Binding the loops of a Halobacterium proteinase inhibitor

How do you grip a surface made of loops, where greasy side chains lie among charges and exposed backbone? Burying the greasy parts is favorable, but every polar group buried with them needs a partner to replace its water. That is the problem posed by this intracellular proteinase inhibitor from Halobacterium.

Here is the target, possibly one domain of the protein: MLDASVTASVVDGDLELAFTVRNTGDEPVECSFRDGQRVDAVAERDDDSERDADEVWRYGDGRLFSMALGTETIPTGGEATFDATWHDPDPGEYRVRVWLAATDADASAETRVSVA

And here is our starting helical minibinder: HLSREELLYEEVYEMEEELKKFRDYLKEAGDEELAEPAEGQLVGYPENFEKFPEHFVRNMRKMAKKALEHGSEEAKRFVEAFERFLEVFEELQ

Backbone model:
Amino acid sequence: MLDASVTASVVDGDLELAFTVRNTGDEPVECSFRDGQRVDAVAERDDDSERDADEVWRYGDGRLFSMALGTETIPTGGEATFDATWHDPDPGEYRVRVWLAATDADASAETRVSVA
Amino acid sequence: HLSREELLYEEVYEMEEELKKFRDYLKEAGDEELAEPAEGQLVGYPENFEKFPEHFVRNMRKMAKKALEHGSEEAKRFVEAFERFLEVFEELQ
Repeated sequence: MLDASVTASVVDGDLELAFTVRNTGDEPVECSFRDGQRVDAVAERDDDSERDADEVWRYGDGRLFSMALGTETIPTGGEATFDATWHDPDPGEYRVRVWLAATDADASAETRVSVA
Repeated sequence: HLSREELLYEEVYEMEEELKKFRDYLKEAGDEELAEPAEGQLVGYPENFEKFPEHFVRNMRKMAKKALEHGSEEAKRFVEAFERFLEVFEELQ
């Protein structure tokens, strides 16, 4: 069983996301990936406007990933952390959702962040 | 008289060859910002296509767009190989 969490912090003008996946089960979890992408993420405005669905950033867009097929194994009681960065975001309030880009495992987390 | 699948794989391997030439050109020119992504596209060749053909095409389209912006002769040859591959791929879908 996988649990996930995400932290967001602004470092030198960039929004850095750290996505942690934890295996709370009794067996190792093997996650399979179609390419080098480990996570994907979206940011949406979080100002309670009537336009809740405005996606303003998507981590995987425009990025080139290695096309090697991949696996990541999270041992029993272990965890893995994956990073994503939103370069130079405009000031604002955002909901950021991150998820594991695996074909055979589900893990996601959401956080709210304020960019000044 | 190759089968349609044999023709498809012929294009996959011809595209690989042109991408290798483009990657080598980029390395010699010192363009690591594009050479590194090109190398990454080659590492999974052709296993990515066999297992996840539609994702392979999406990734190759991104690489082809970058090559088109580069505009070297090696880039043009790779883009042309991608376009030939894509034509055959779409006929079989």

Every structure and binding outcome here comes from computation, with nothing measured.

The target offers a loop running through L64, F65, S66, M67, A68 and L69, beside the charged pair R34 and D35. The binder surrounds target M67 with Q41, N48, F56, N59 and M60, and covers target L64 with P37, K62 and M63. Mutations always refer to the binder, and each variant is built on, and compared with, the best design so far.

Following N48→H/N59→H, the predicted complex is far less stable. Binder N48, in helix 3, donates or accepts hydrogen bonds at the backbone of target R34 and M67, while N59, in helix 4, bonds to target D35. With both amides replaced by rings, the binder has no reliable placement, and either change could be responsible.

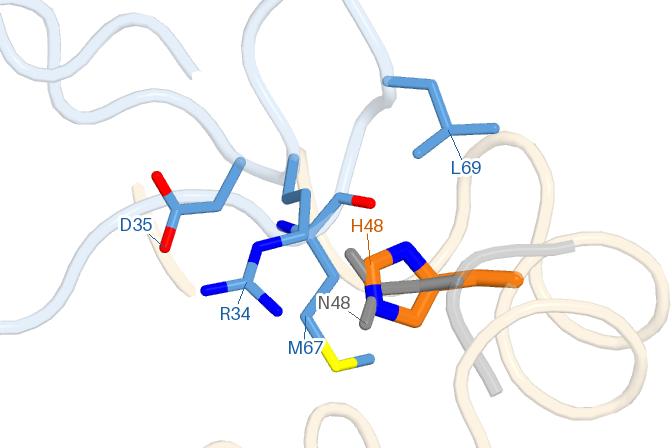
N48→H near target R34, D35, M67 and L69, with the old side chain gray, the new one orange and the target blue. The close-ups each come from a single predicted structure, whose polar contacts are dashed; the text follows the consensus of the predictions, so the two can differ.

Scoring L2→N/G40→N/Q41→N suggests poorer binding. L2 has no lasting contact, but in helix 2, G40 pairs backbone to backbone with target M67 and Q41 bonds to the backbone of target F65. The new arrangement is uncertain; a shorter amide at 41 may fall short of its partner.

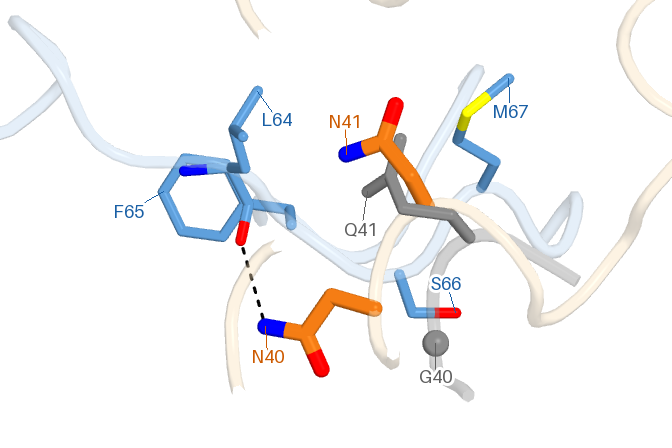
G40→N/Q41→N beside target L64, F65, S66 and M67.

Our model suggests that V43→E/H55→A/M63→F hinders recognition. The glutamate, in a binder loop, keeps valine's contact with target A68 and adds a hydrogen bond to S66. Positions 55 and 63 still touch target R34 and L64, respectively, so the contacts don't explain the loss.

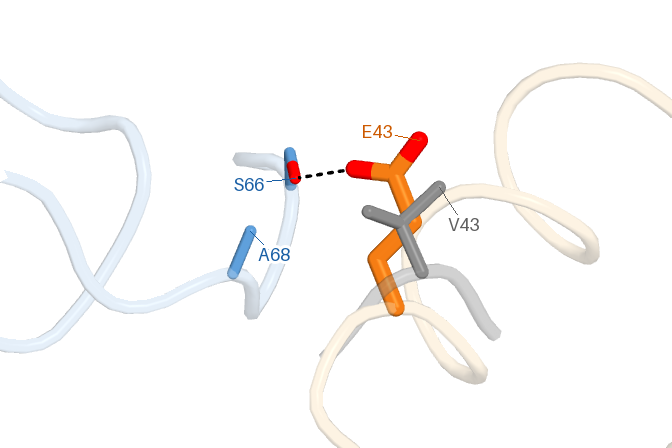
V43→E beside target S66 and A68.

With G40→K/N59→K, the modelled complex is much less stable. Lysine might seem a natural replacement for the asparagine facing target D35, yet no dependable pose emerges. Two long, charged chains may be hard to accommodate around target M67.

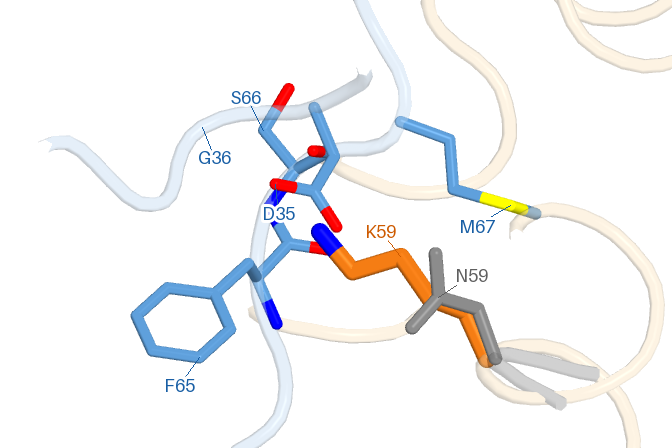
N59→K laid onto the earlier design's pose, near target D35, F65 and M67.

Scoring G40→S/N59→H/R61→K suggests better binding. H59 keeps the hydrogen bond to target D35 and the contact with M67, and now also lies against D35 and F65 and bonds to the F65 backbone. S40 trades its backbone bond for contact with target S66, while binder V43 gains backbone bonds to target M67 and A68. Position 61 stays clear of the target. A ring that both packs and hydrogen-bonds plausibly helps, though it isn't tested alone. We carry all three mutations forward.

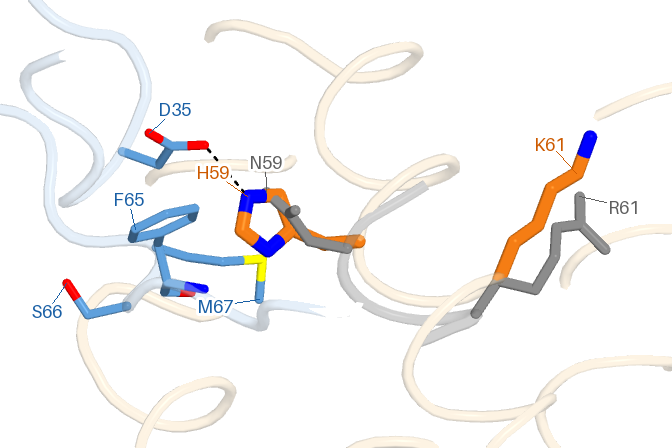
N59→H/R61→K, with target D35, F65, S66 and M67.

Our model suggests that N48→H/H55→A severely hinders recognition, leaving the binding geometry unresolved. This replaces the backbone-binding amide at 48 and removes a helix 4 ring that now rests on target R34 and bonds to D35. N48→H also appears in our first variant, which casts suspicion on it.

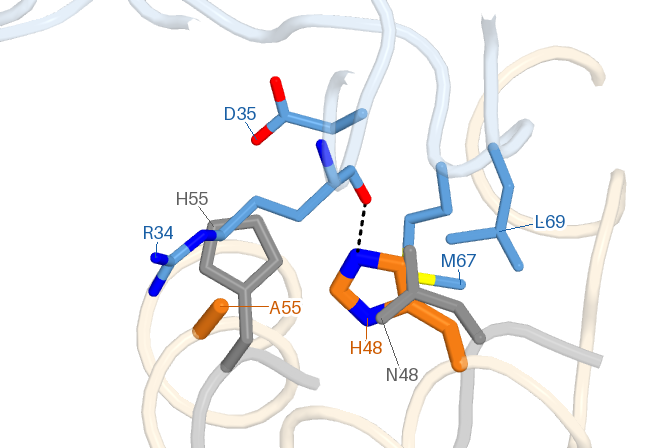
N48→H/H55→A near target R34, D35, M67 and L69.

Following S40→L/H55→Y/H59→N, predicted stability drops sharply, and the binder cannot be placed with confidence. Both histidines that bond to target D35 are replaced, which may matter more than the change beside target S66.

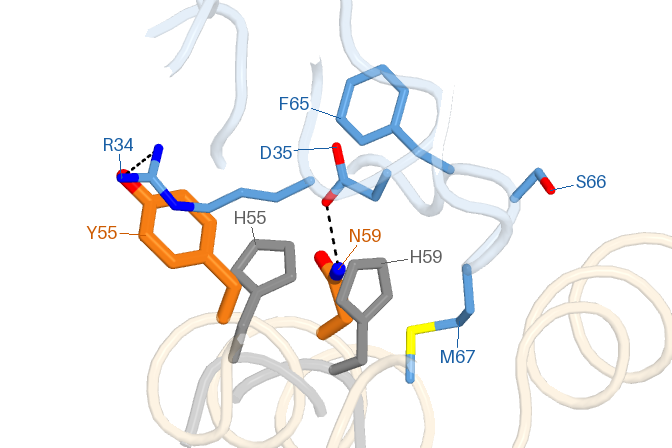
H59→N/H55→Y near target R34, D35, F65 and M67.

Scoring Q41→E/H59→K/K62→L suggests far poorer binding, with no trustworthy pose. Q41 and K62 had flanked target L64 and bonded to nearby backbone. Glutamate and leucine side chains cannot ordinarily donate hydrogen bonds, and lysine lacks the flat face that H59 lays against target F65.

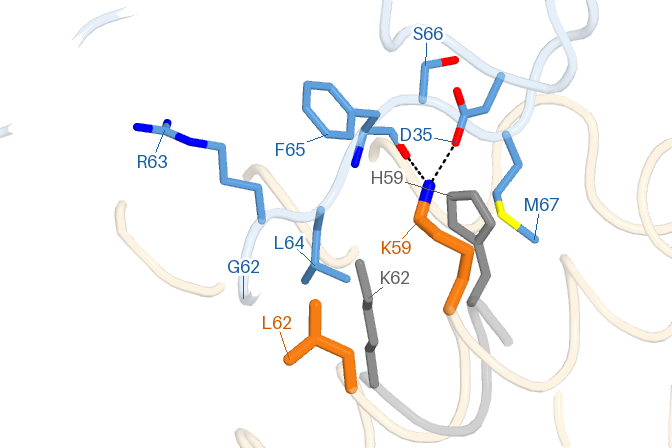
H59→K/K62→L near target D35, R63, L64 and F65.

Our model suggests that S40→N/Y45→F/H55→A greatly weakens recognition. N40 still touches target S66 and adds a backbone bond to M67, and F45, in helix 3, packs on M67 as tyrosine did. But A55 cannot bond to target D35, and binder V43 loses its backbone bonds. Those losses apparently outweigh new peripheral contacts with target L69 and T103.

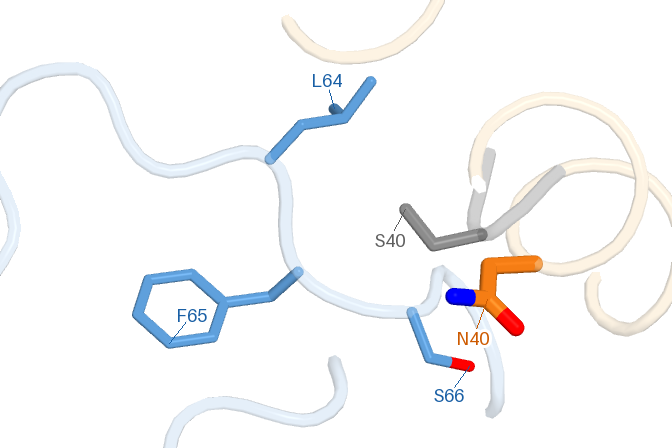
S40→N beside target L64, F65 and S66.

After Q41→M/V43→M, the computed complex is far less stable and its arrangement unclear. Both positions had been hydrogen-bonded to the target loop's backbone. Methionine is greasy enough for these surroundings, but cannot reproduce glutamine's bond to target F65, a possible cause.

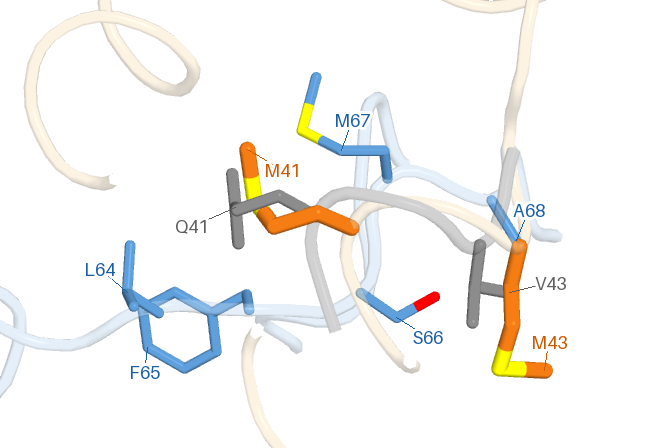
Q41→M/V43→M along target L64 through A68.

Scoring H55→E/F56→H suggests much poorer binding. E55 forms a salt bridge with target R34, but also brings negative charge close to D35, histidine's former partner. H56 still touches target M67, with a more polar ring, while binder V43 loses its backbone bonds and Y45 leaves M67. The likely lesson is to check a charge's neighbors before pairing it.

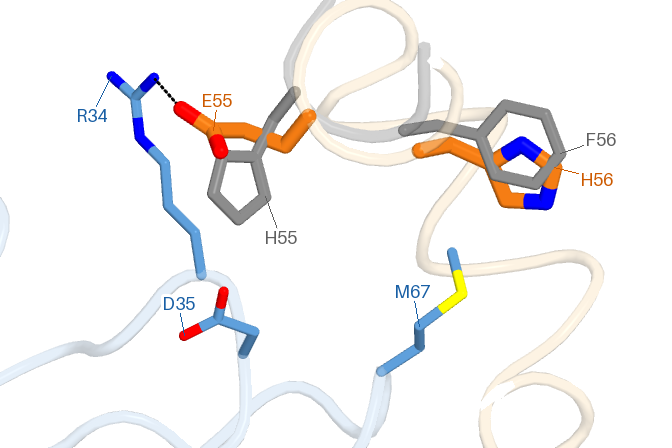
H55→E/F56→H beside target R34, D35 and M67.

Our model suggests that H55→D/H59→N/K66→A strongly hinders recognition. Both histidines go again, along with a lysine that leans on target L64. Aspartate could be repelled by target D35, though without a credible pose that remains an inference.

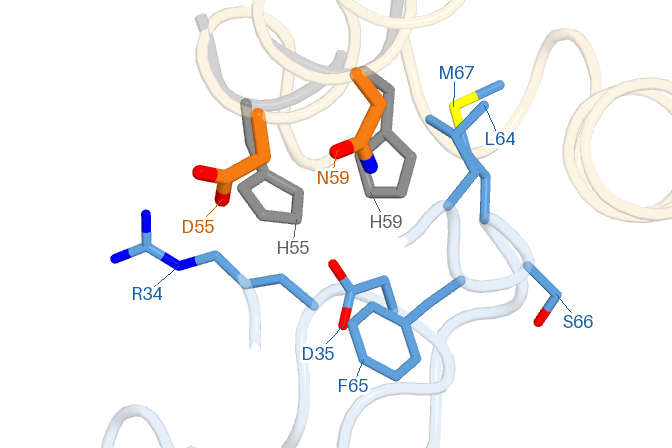
H59→N/H55→D laid onto the earlier design's pose, near target R34, D35 and F65.

Following P37→K/V43→S, the predicted complex is about equally stable. K37 only grazes target L64, where proline sat against it, and S43 replaces the backbone bonds to target M67 and A68 with a hydrogen bond to S66. Losses and gains may cancel, and we keep the best design so far.

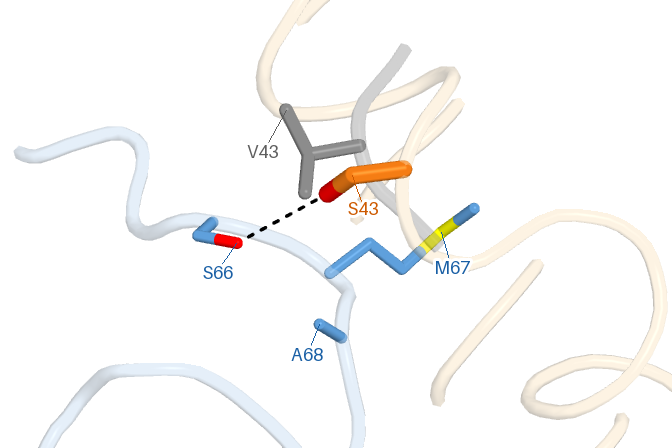
V43→S beside target S66, M67 and A68.

Scoring G44→N/N48→Y/H55→A suggests poorer binding. Where the loop glycine hardly reached the target, N44 bonds to the M67 backbone. Y48 keeps the bond to target R34 but loses the one to M67, A55 has no steady contact, and binder V43 gives up its backbone bonds. The added bulk seems a poor trade for that polar network.

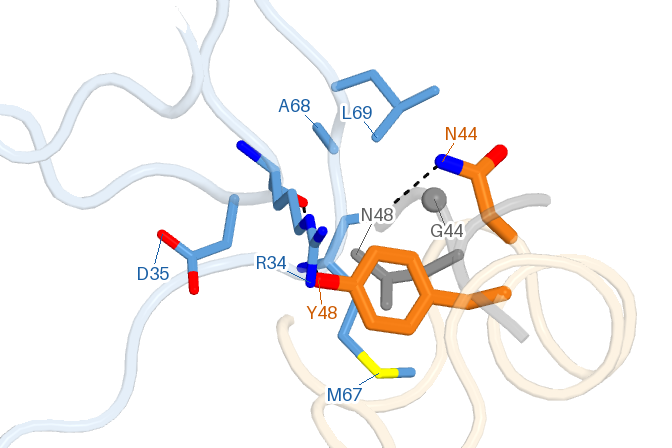
N48→Y/G44→N near target R34, M67, A68 and L69.

Our model suggests that S40→L/F52→Y enhances recognition. L40 keeps the contact with target S66 and restores the backbone bond to M67, while Y52, in a loop, covers target R34 and L69 as phenylalanine did. H59 loses its bond to the target F65 backbone. Leucine may offer better packing, and tyrosine a friendlier edge for water, but we cannot divide the credit. We carry both forward, and the earlier setback involving L40 now looks more like the work of the histidine replacements.

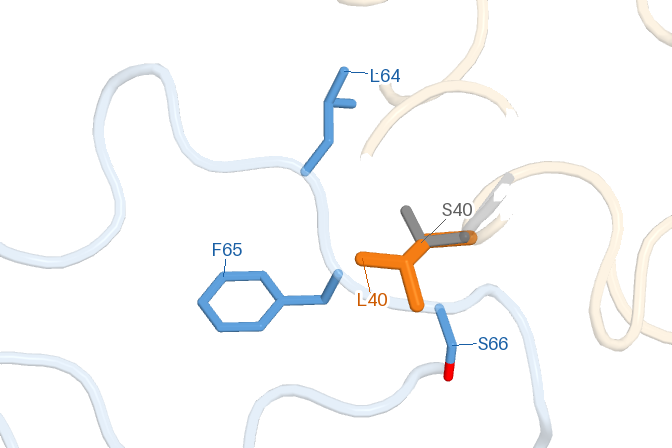
S40→L beside target L64, F65 and S66.

With Y45→H/E47→D, the modelled complex is less stable. In helix 3, position 45 still meets target M67 and position 47 still just brushes L69. The contacts offer no explanation, though a smaller, more polar ring may cover methionine less well.

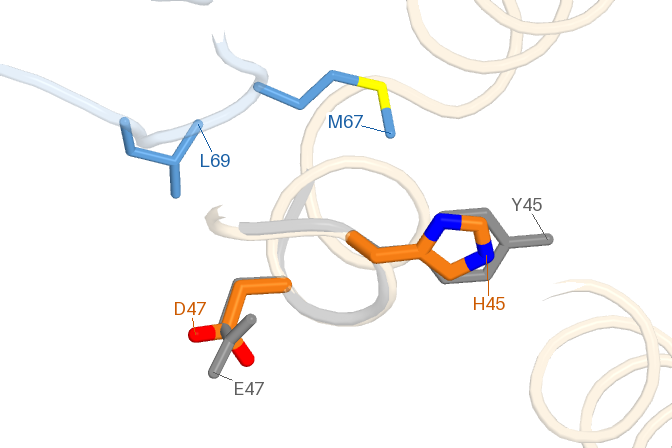
Y45→H/E47→D near target M67 and L69.

Scoring E47→D/N48→K/M60→F suggests far poorer binding. D47 remains marginal, K48 retains the bonds to the backbone of target R34 and M67, and F60 still touches M67. However, binder V43 loses its contact with target S66 and its bond to M67, and Y45 comes off M67. Larger side chains may be pushing these neighbors away.

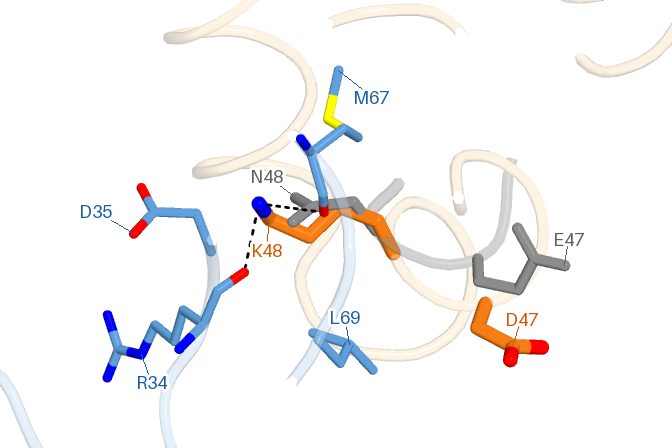
N48→K/E47→D near target R34, D35, M67 and L69.

The best design overall therefore carries G40→L/F52→Y/N59→H/R61→K relative to the start. Its interface is confidently modelled, and its predicted binding is far better.

Here is its sequence: HLSREELLYEEVYEMEEELKKFRDYLKEAGDEELAEPAELQLVGYPENFEKYPEHFVRHMKKMAKKALEHGSEEAKRFVEAFERFLEVFEELQ

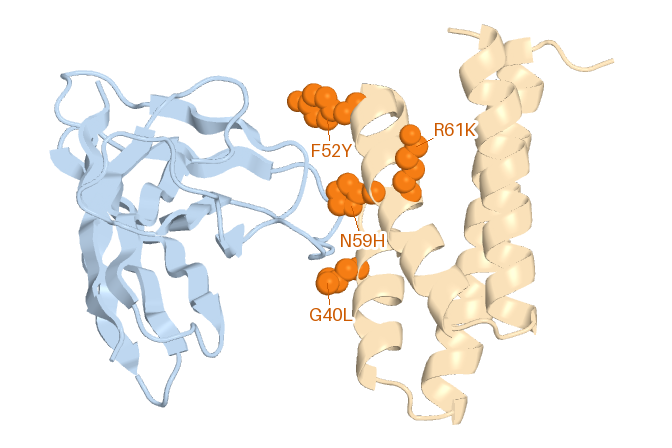
The whole final complex, target pale blue and binder pale orange, with side chains that differ from the start as orange spheres.

So what does this target want? The predictions favor a hydrophobic pocket for its M67, lined by binder Y45, F56 and M60, with P37, K62, M63 and K66 covering its L64. They favor neutral amides at binder 41 and 48 to engage the target's backbone, supported by backbone pairing from L40 and V43. Facing target R34 and D35, they favor histidines at binder 55 and 59, which pack as well as hydrogen-bond, and an aromatic ring at 52 that also reaches target L69.

They disfavor variants with an acid or alanine at 55, lysine at 59, replacements for the amides at 41 and 48, or more polar rings at 45 and 56. Because mutations always come in groups here, each preference is an inference. Still, a new hydrogen bond or salt bridge repeatedly fails to improve predicted binding when the existing network is disturbed.